# Fitting a minibinder to undecaprenyl-diphosphatase

The target is undecaprenyl-diphosphatase from Bacillaceae: MDLRLFWAINSLSKRTDSLNRIMILASTKMRYIYLLALLVLWFRNKSLTRIALLSGAGSLFLGSMIRMFYFRPRPFVNKRVGILIPSKRNSSFPSKHTLLAFTVSTTILFYDRTLGVIFTCLSALTGLSRVWTGHHYPSDIIGSALIASFTSRMTLFFLKKKNSPLINLASE

The starting binder has 73 residues and three helices: MLLFYLLMLYLMEKFDDIQGETGSAKEGSIKFYEYLKENKDFFLEIAKLDGSEEMFEAFYNMIKKIYDYYQSQ

Predicted structure:
């Protein structure tokens, strides 16, 4: 199933140059949109931005721990696939791009539901672009989104427990 | 705490590079520990600059335990 879904999505890269450009942008440049969002959030709610940064680091750390015990070759390493962007040959799972994207979107959900939903859709597009460009399997994206969501919620939970100013996030 | 945050980001990226060169969880972890051990004093001094030496030692010892696990295989 995972490989068949990967081929279904990745094979579209051979059909449409305009979609390839969009996916390359979503894979490579979407991080700047997330960084801009965090910069704007910094001026609106510094505590929530600190949660996003801490959650991002926690997600990357957890991802690296997983990679120390679990190695999954990326699709482009062992398959004849259309790779549109150079990449490292480290473990396919978890997806760093997806981890960071969903950390930001999950954190924004704590601030504002409408913006959070919009950024979650952007995060899904980032994940799709990683499959489209040949870097990850669909299950890598799903697992990474779950890890990022879990990490962000745990960070908020623990900071609330320490009487953080973040208890008042919804009032802004 | 900023220096420790940046140090951890750097080291995680370094692990990804090492794993990419080795192509396995075991060999990547072994070589990452060897890299940390060779440069331990440098990274420890960086951690001391913002009072994070205990956190770095905890991280170092965790990576060493993973290394010891793989060496016992």
């Amino acid at each position: 199933m995972d490989l068949r879904l990967f081929w279904a999505i990745n094979s579209l890269s051979k059909r449409t140059d305009s979609l390839n450009r969009i996916m390359i942008l979503a894979s490579t440049k979407m991080r700047y949109i997330y960084l801009l969002a965090l910069l704007v959030l910094w001026f609106r709610n510094k505590s929530l931005t600190r949660i996003a940064l801490l959650s991002g680091a926690g997600s990357l750390f957890l991802g690296s721990m997983i990679r120390m015990f679990y190695f999954r070759p990326r699709p482009f390493v062992n398959k004849r696939v259309g790779i549109l962007i150079p990449s490292k040959r480290n473990s396919s799972f978890p997806s760093k791009h997806t981890l960071l994207a969903f950390t930001v979107s999950t954190t924004i959900l704590f601030y504002d539901r409408t913006l959070g939903v919009i950024f979650t859709c952007l995060s899904a597009l980032t994940g799709l672009s990683r499959v489209w460009t040949g870097h990850h399997y669909p299950s890598d994206i799903i697992g990474s989104a779950l890890i990022a969501s879990f990490t962000s919620r745990m960070t908020l939970f623990f900071l609330k427990k320490k009487n953080s100013p973040l208890i008042n996030l919804a009032s802004e | 705490m900023l220096l420790f945050y940046l140090l951890m980001l750097y080291l995680m990226e370094k692990f990804d590079d090492i794993q990419g060169e080795t192509g396995s969880a075991k060999e990547g972890s072994i070589k990452f520990y060897e890299y940390l051990k060779e440069n331990k004093d440098f990274f420890l001094e960086i951690a001391k600059l913002d009072g994070s030496e205990e956190m770095f030692e905890a991280f170092y010892n965790m990576i060493k335990k993973i290394y010891d696990y793989y060496q016992s295989q």

The site has a greasy stretch, running from target Leu53 through Phe61, Met65, Met68 and Phe69, and a polar patch that includes target Arg67, Lys88, Asn90 and Lys96. The binder's first helix spans both, while its other helices gather around target Met68.

Every structure and outcome here is computed, and none has been checked by experiment. Each variant builds on the incumbent, the best design so far. Residues belong to the binder unless marked as the target's.

## 1. Met1Pro, Asp17Glu and Ser29Thr

Do these mutations favour or disfavour complex formation? They are predicted to favour it, and all three carry forward.

Thr29, in helix 2, keeps serine's hydrogen bond to the backbone of target Met68 and adds packing against that residue, plausibly through its extra methyl group. Glu17 loses aspartate's salt bridge to target Lys88, and position 1 makes no lasting contact either way. The threonine is an appealing explanation, but its effect is not isolated.

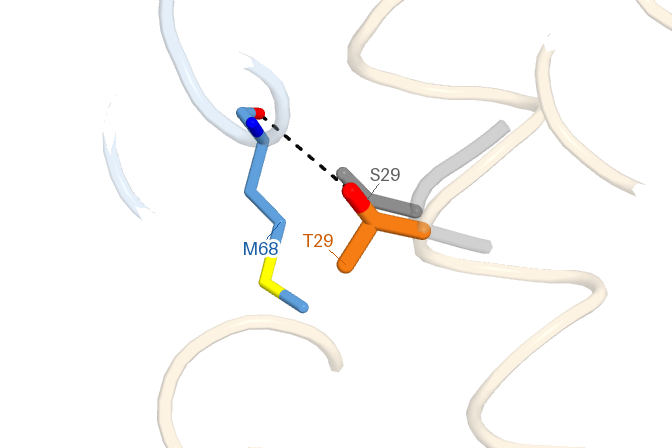
Ser29Thr beside target Met68, with the old side chain gray, the new one orange and the target blue. These views use one predicted model apiece and draw its polar contacts as dashes; only those that persist from model to model count as bonds in the text.

## 2. Gln19Trp, Thr29Leu and Ile63Thr

Is binding stronger or weaker with this trio? Far weaker, by prediction.

No reliable pose emerges, so only the old contacts offer clues. Gln19 hydrogen-bonds to the backbone of target Arg67 and Ser91, while Thr29 and Ile63 both rest against target Met68. Tryptophan and leucine probably cannot replace the lost hydrogen bonds, and Thr63 offers less greasy surface.

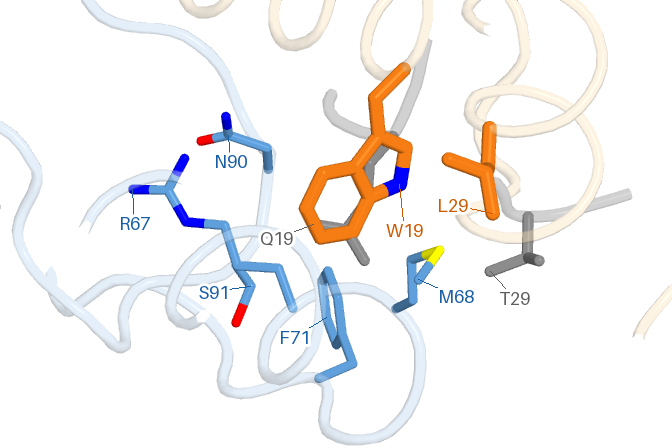
Gln19Trp and Thr29Leu near target Arg67, Met68 and Ser91.

## 3. Glu13Trp and Ala25Trp

How do these tryptophans rate for binding? Very harmful, most likely, with no convincing complex predicted.

Glu13 forms salt bridges with target Lys88 and Lys96, which a neutral ring cannot do. Ala25 sits against target Phe69 and Tyr70, where tryptophan may not fit.

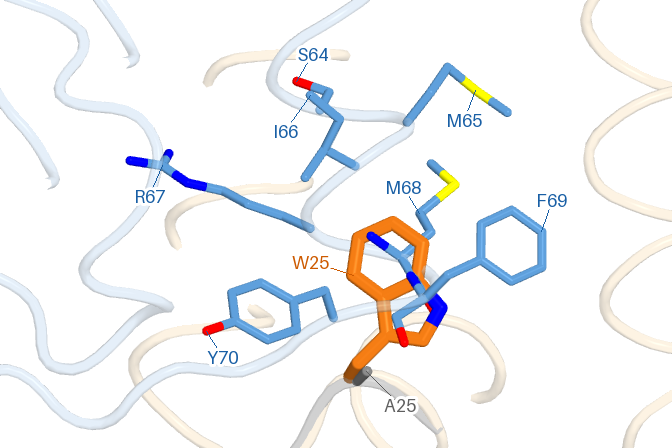
Ala25Trp laid onto the earlier pose, near target Met68, Phe69 and Tyr70.

## 4. Phe15Leu, Ser24Phe and Ile66Trp

How does this variant compare with the incumbent? It is predicted to bind far worse, and its placement is uncertain.

Leucine shrinks the side chain covering target Arg67 and Met68, while tryptophan may crowd target Phe69, which Ile66 contacts. Ser24, in a loop, only grazes target Phe71 to begin with.

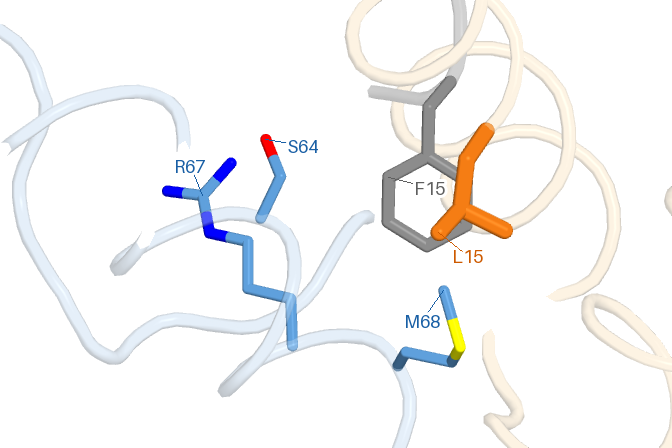
Phe15Leu beside target Ser64, Arg67 and Met68.

## 5. Phe15Met, Ser24His and Ala25Ser

Do these changes improve binding? No, predicted binding worsens.

Met15 still reaches target Arg67 and Met68, His24 skims target Phe71, and Ser25 adds hydrogen bonds to the backbone of target Arg67 and Phe71. Elsewhere, Tyr5 loses its hydrogen bond to the backbone of target Leu53, and Met12 leaves target Phe61. Those losses along helix 1 may outweigh the gains.

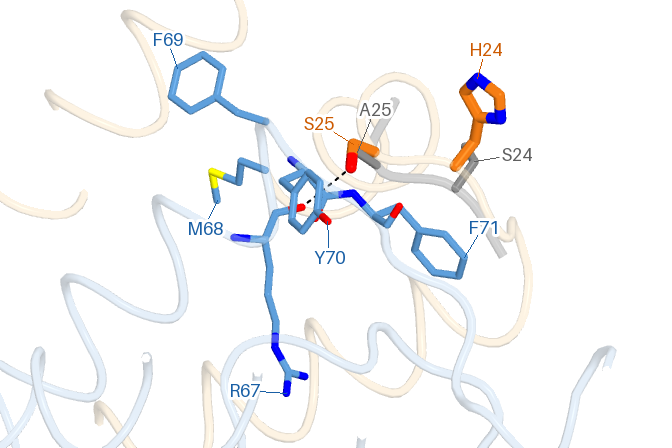
Ala25Ser and Ser24His near target Arg67, Phe69 and Phe71.

## 6. Glu17Gln, Gly20Leu and Met62Phe

Could this set tighten the binder's hold? No, a much looser hold is expected, with no dependable pose.

Gly20 lies near target Arg89 and Asn90, perhaps leaving little room for leucine. Flexible Met62 fits against target Phe61 and Met65, where a rigid ring may sit less well. Glu17 has little contact to lose.

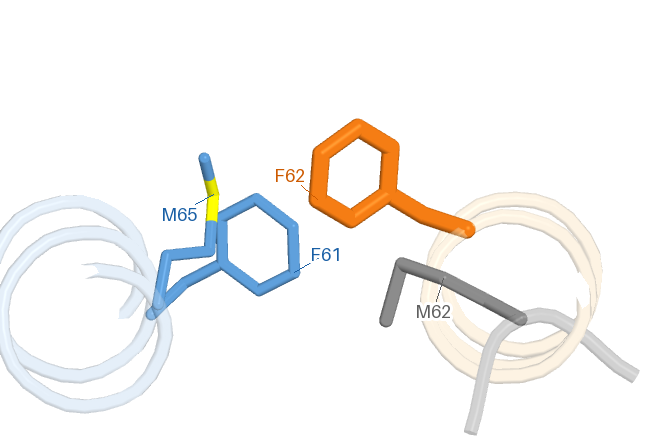
Met62Phe beside target Phe61 and Met65.

## 7. Glu13Asp, Gly20Trp and Tyr70Phe

Is complex formation favoured or disfavoured here? Strongly disfavoured in the prediction, which leaves the pose unresolved.

Aspartate keeps its charge but may fall short of target Lys88 and Lys96. Position 20 again gains bulk, and Phe70 lacks the hydroxyl that tyrosine offers to the backbone of target Met68.

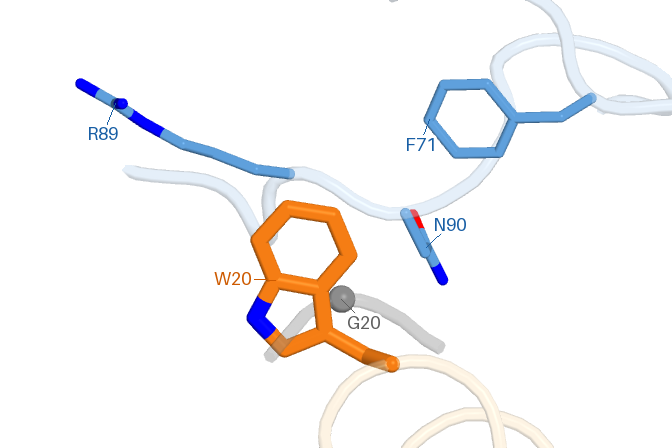
Gly20Trp near target Phe71, Arg89 and Asn90.

## 8. Phe15Ile and Phe59Met

Do these hydrophobic swaps make binding stronger or weaker? Weaker, as modelled.

Ile15 keeps contact with target Met68 but loses target Arg67, suggesting that a short, branched chain covers less than the ring. Met59 still meets target Phe61. Pro1 gains contacts, but Tyr5 loses its hydrogen bond, and Met12 and Met62 lose packing.

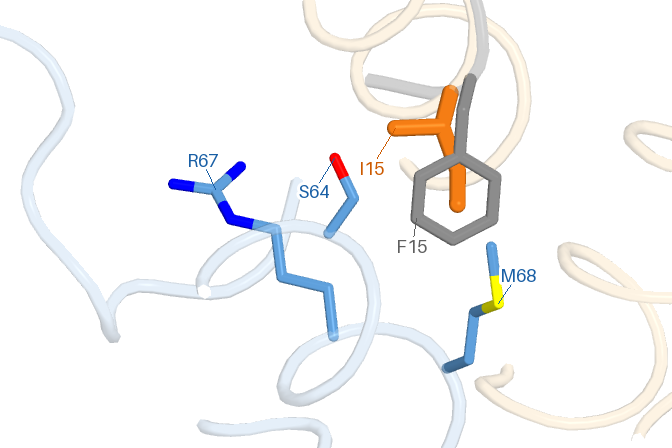
Phe15Ile beside target Ser64, Arg67 and Met68.

## 9. Tyr5Trp and Gly23Met

How does this pair rate? Neutral, most likely: predicted binding is about the same, and the incumbent stays.

Met23 reaches from a loop onto target Phe71, Val77 and Arg89, where glycine makes almost no contact. Trp5 stays on target Ala57 but gives up both packing and hydrogen bonding with target Leu53. A gain and a loss may be cancelling.

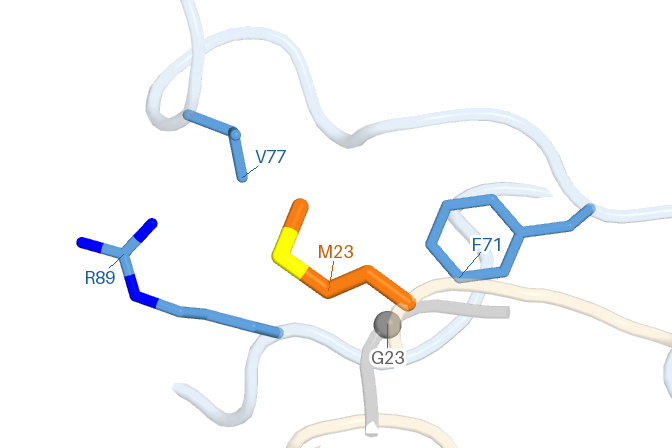
Gly23Met beside target Phe71, Val77 and Arg89.

## 10. Gln19Gly, Ala25Val and Met62Phe

How does the binder now compare with the incumbent? It is predicted to bind worse, in a shifted pose.

Glycine removes Gln19's hydrogen bonds. Val25 lies against target Met65, Met68 and Phe69, while Phe62 keeps only target Phe61. Losing a polar anchor while enlarging a close contact could explain the shift.

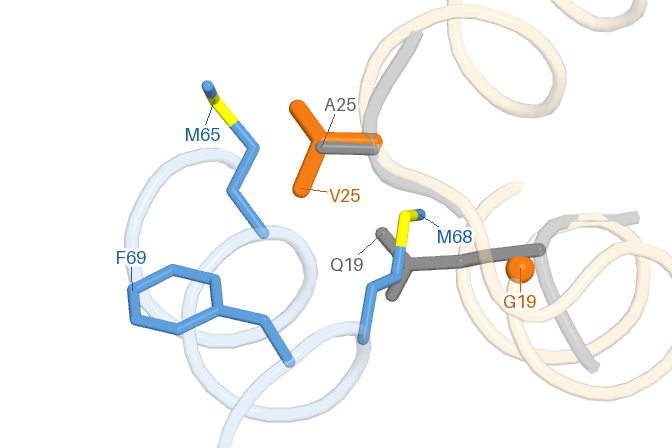
Ala25Val and Gln19Gly near target Met65, Met68 and Phe69, with the old binder laid onto the new pose.

## 11. Met62Trp and Tyr70Arg

Do these helix 3 mutations improve binding? No, computed binding is far worse.

Trp62 trades target Phe61 for target Phe69, and Arg70 preserves the hydrogen bond to target Met68. Over on helix 1, Tyr5, Glu13 and Asp16 lose polar links to target Leu53, Lys88 and Asn90, respectively. The large ring may be changing how the bundle sits.

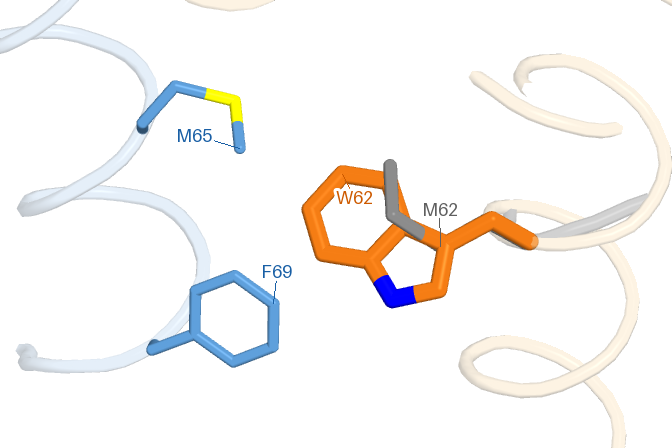
Met62Trp near target Met65 and Phe69, with the old binder laid onto the new pose.

## 12. Gly23Met and Tyr70His

Could this pair give a tighter hold? Yes, the predicted hold is tighter, and both mutations join the incumbent.

Met23 again lays its flexible, greasy chain across target Phe71, Val77 and Arg89, this time with Tyr5 intact. His70 maintains the hydrogen bond to the backbone of target Met68. Nearby, Ile66 gains packing with target Met68, and Tyr69 with target Phe69. Either mutation, or both, could be responsible.

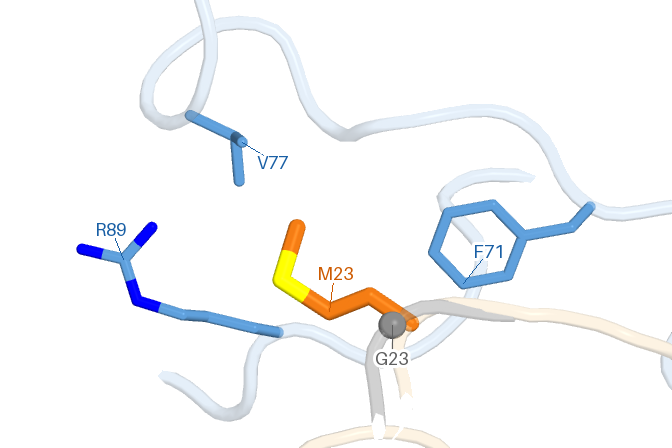
Gly23Met with target Phe71, Val77 and Arg89.

## 13. Phe15Gln, Met23Gly and Glu45Asp

Do these changes favour or disfavour the complex? The prediction is that they disfavour it.

Returning to Gly23 removes the new loop packing, and polar Gln15 touches target Met68 but no longer target Arg67. Both losses plausibly matter. Position 45 has no lasting target contact in either form.

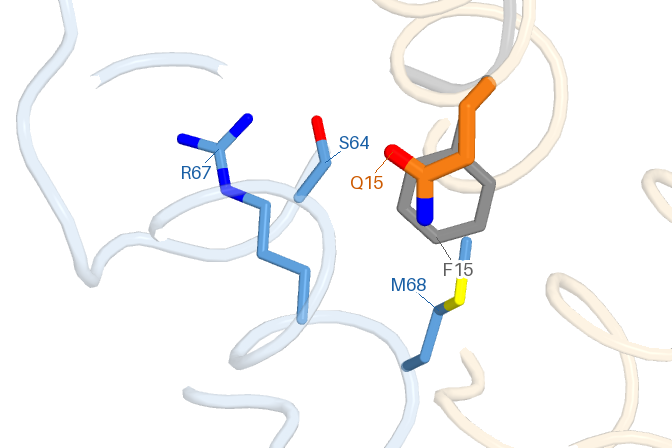
Phe15Gln beside target Ser64, Arg67 and Met68.

## 14. Gln19Lys and Gly20Tyr

Is binding stronger or weaker with these neighbours changed? It is predicted to be much weaker, with no trustworthy pose.

Lysine replaces a hydrogen-bonding amide with a positive charge near target Arg67, which may repel it. Tyrosine could also crowd target Arg89 and Asn90.

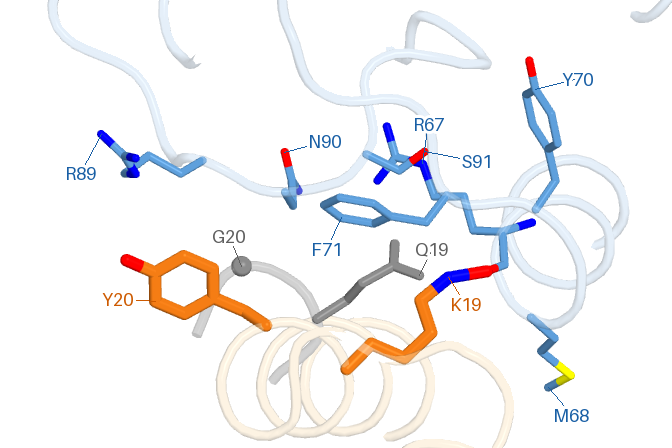
Gln19Lys and Gly20Tyr near target Arg67, Arg89, Asn90 and Ser91.

## 15. Tyr5Asp and Phe15His

How do these polar replacements rate? Very harmful to predicted binding, most likely, and no clear pose remains.

Tyr5 covers target Leu53 and Ala57, an unpromising surface for a charged aspartate. Histidine keeps a ring at position 15, but offers target Arg67 and Met68 a smaller, more polar one.

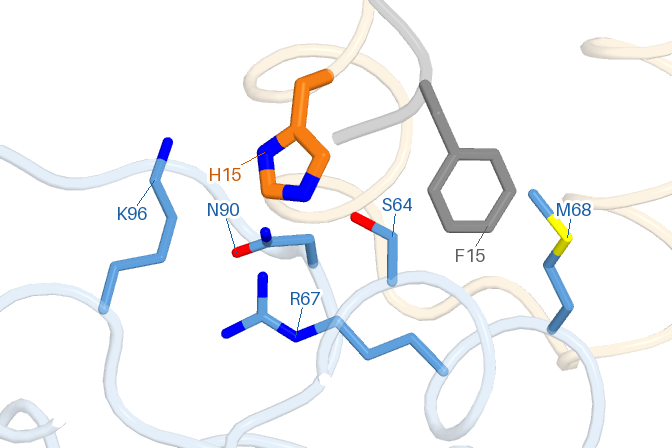
Phe15His laid onto the earlier pose, near target Ser64, Arg67 and Met68.

## 16. Tyr5Phe, Phe43Tyr and Met62Phe

How does this variant measure up to the incumbent? Its modelled binding is worse.

Phe5 touches target Leu53, Gly56, Ala57 and Leu100, but cannot make tyrosine's hydrogen bond. Phe62 retains methionine's partners, and position 43 stays out of the interface. The missing hydroxyl may matter, as may Met12 slipping off target Phe61.

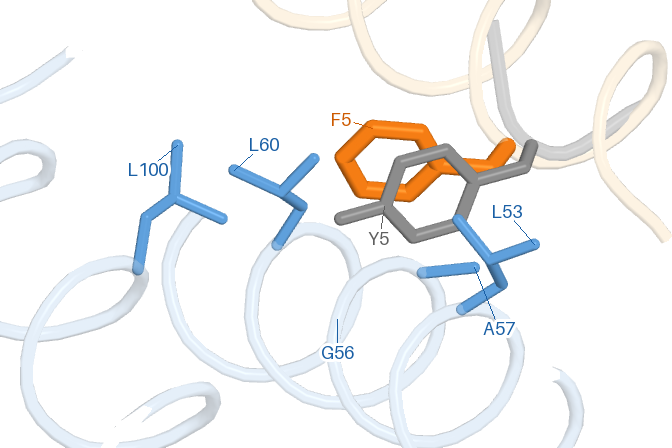
Tyr5Phe near target Leu53, Ala57 and Leu100, with the old binder laid onto the new pose.

## 17. Phe15Ile, Met23Leu and Ile63Leu

Do these swaps improve binding? No, predicted binding is far worse.

Ile15 only brushes the target, Leu23 misses target Val77, and Leu63 stays on target Met68. Tyr5 and Gln19 also lose hydrogen bonds to target Leu53 and Ser91, respectively. Shape and reach seem to matter even when every replacement is hydrophobic.

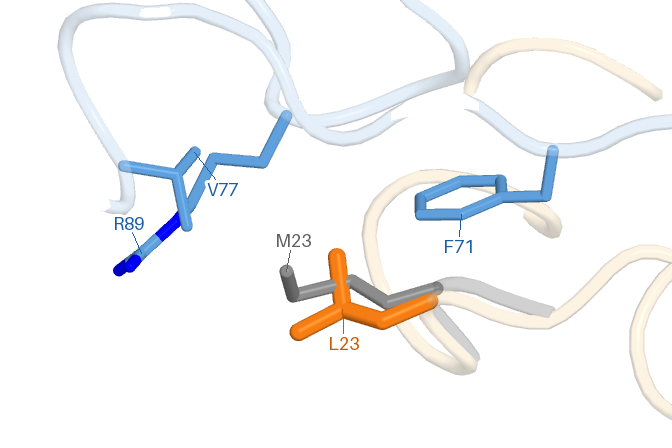
Met23Leu beside target Phe71, Val77 and Arg89.

## What this target wants

The best design comes from variant 12 and carries Met1Pro, Asp17Glu, Gly23Met, Ser29Thr and Tyr70His. It has a confidently modelled interface and is predicted to bind far better than the start.

Its sequence is: PLLFYLLMLYLMEKFDEIQGETMSAKEGTIKFYEYLKENKDFFLEIAKLDGSEEMFEAFYNMIKKIYDYHQSQ

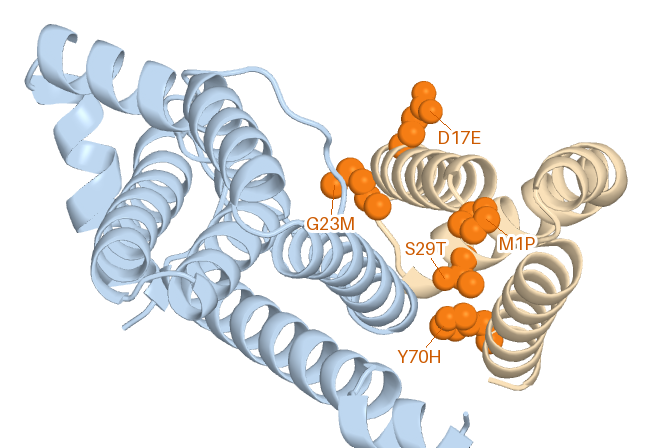
The final complex, with the target pale blue, the binder pale orange and the mutated side chains as orange spheres.

Because the mutations come in groups, preferences at single positions are inferences. On the greasy stretch, the predictions favour broad hydrophobic cover: Phe15, Phe32, Ile63 and Ile66 around target Met68, and Met12, Phe59 and Met62 on target Phe61. A long, flexible Met23 extends that cover to target Phe71, Val77 and Arg89.

They also favour side chains that hydrogen-bond to the target's backbone, namely Tyr5, Gln19, Thr29 and His70. Acidic Glu13 and Asp16 complete the interface by pairing with the target's cluster of Arg67, Lys88 and Lys96.

The changes to avoid are added bulk at Gly20 or Ala25, aromatic rings at Met62, and replacement of Glu13, Phe15 or Gln19. Every variant containing one of these is predicted to bind worse.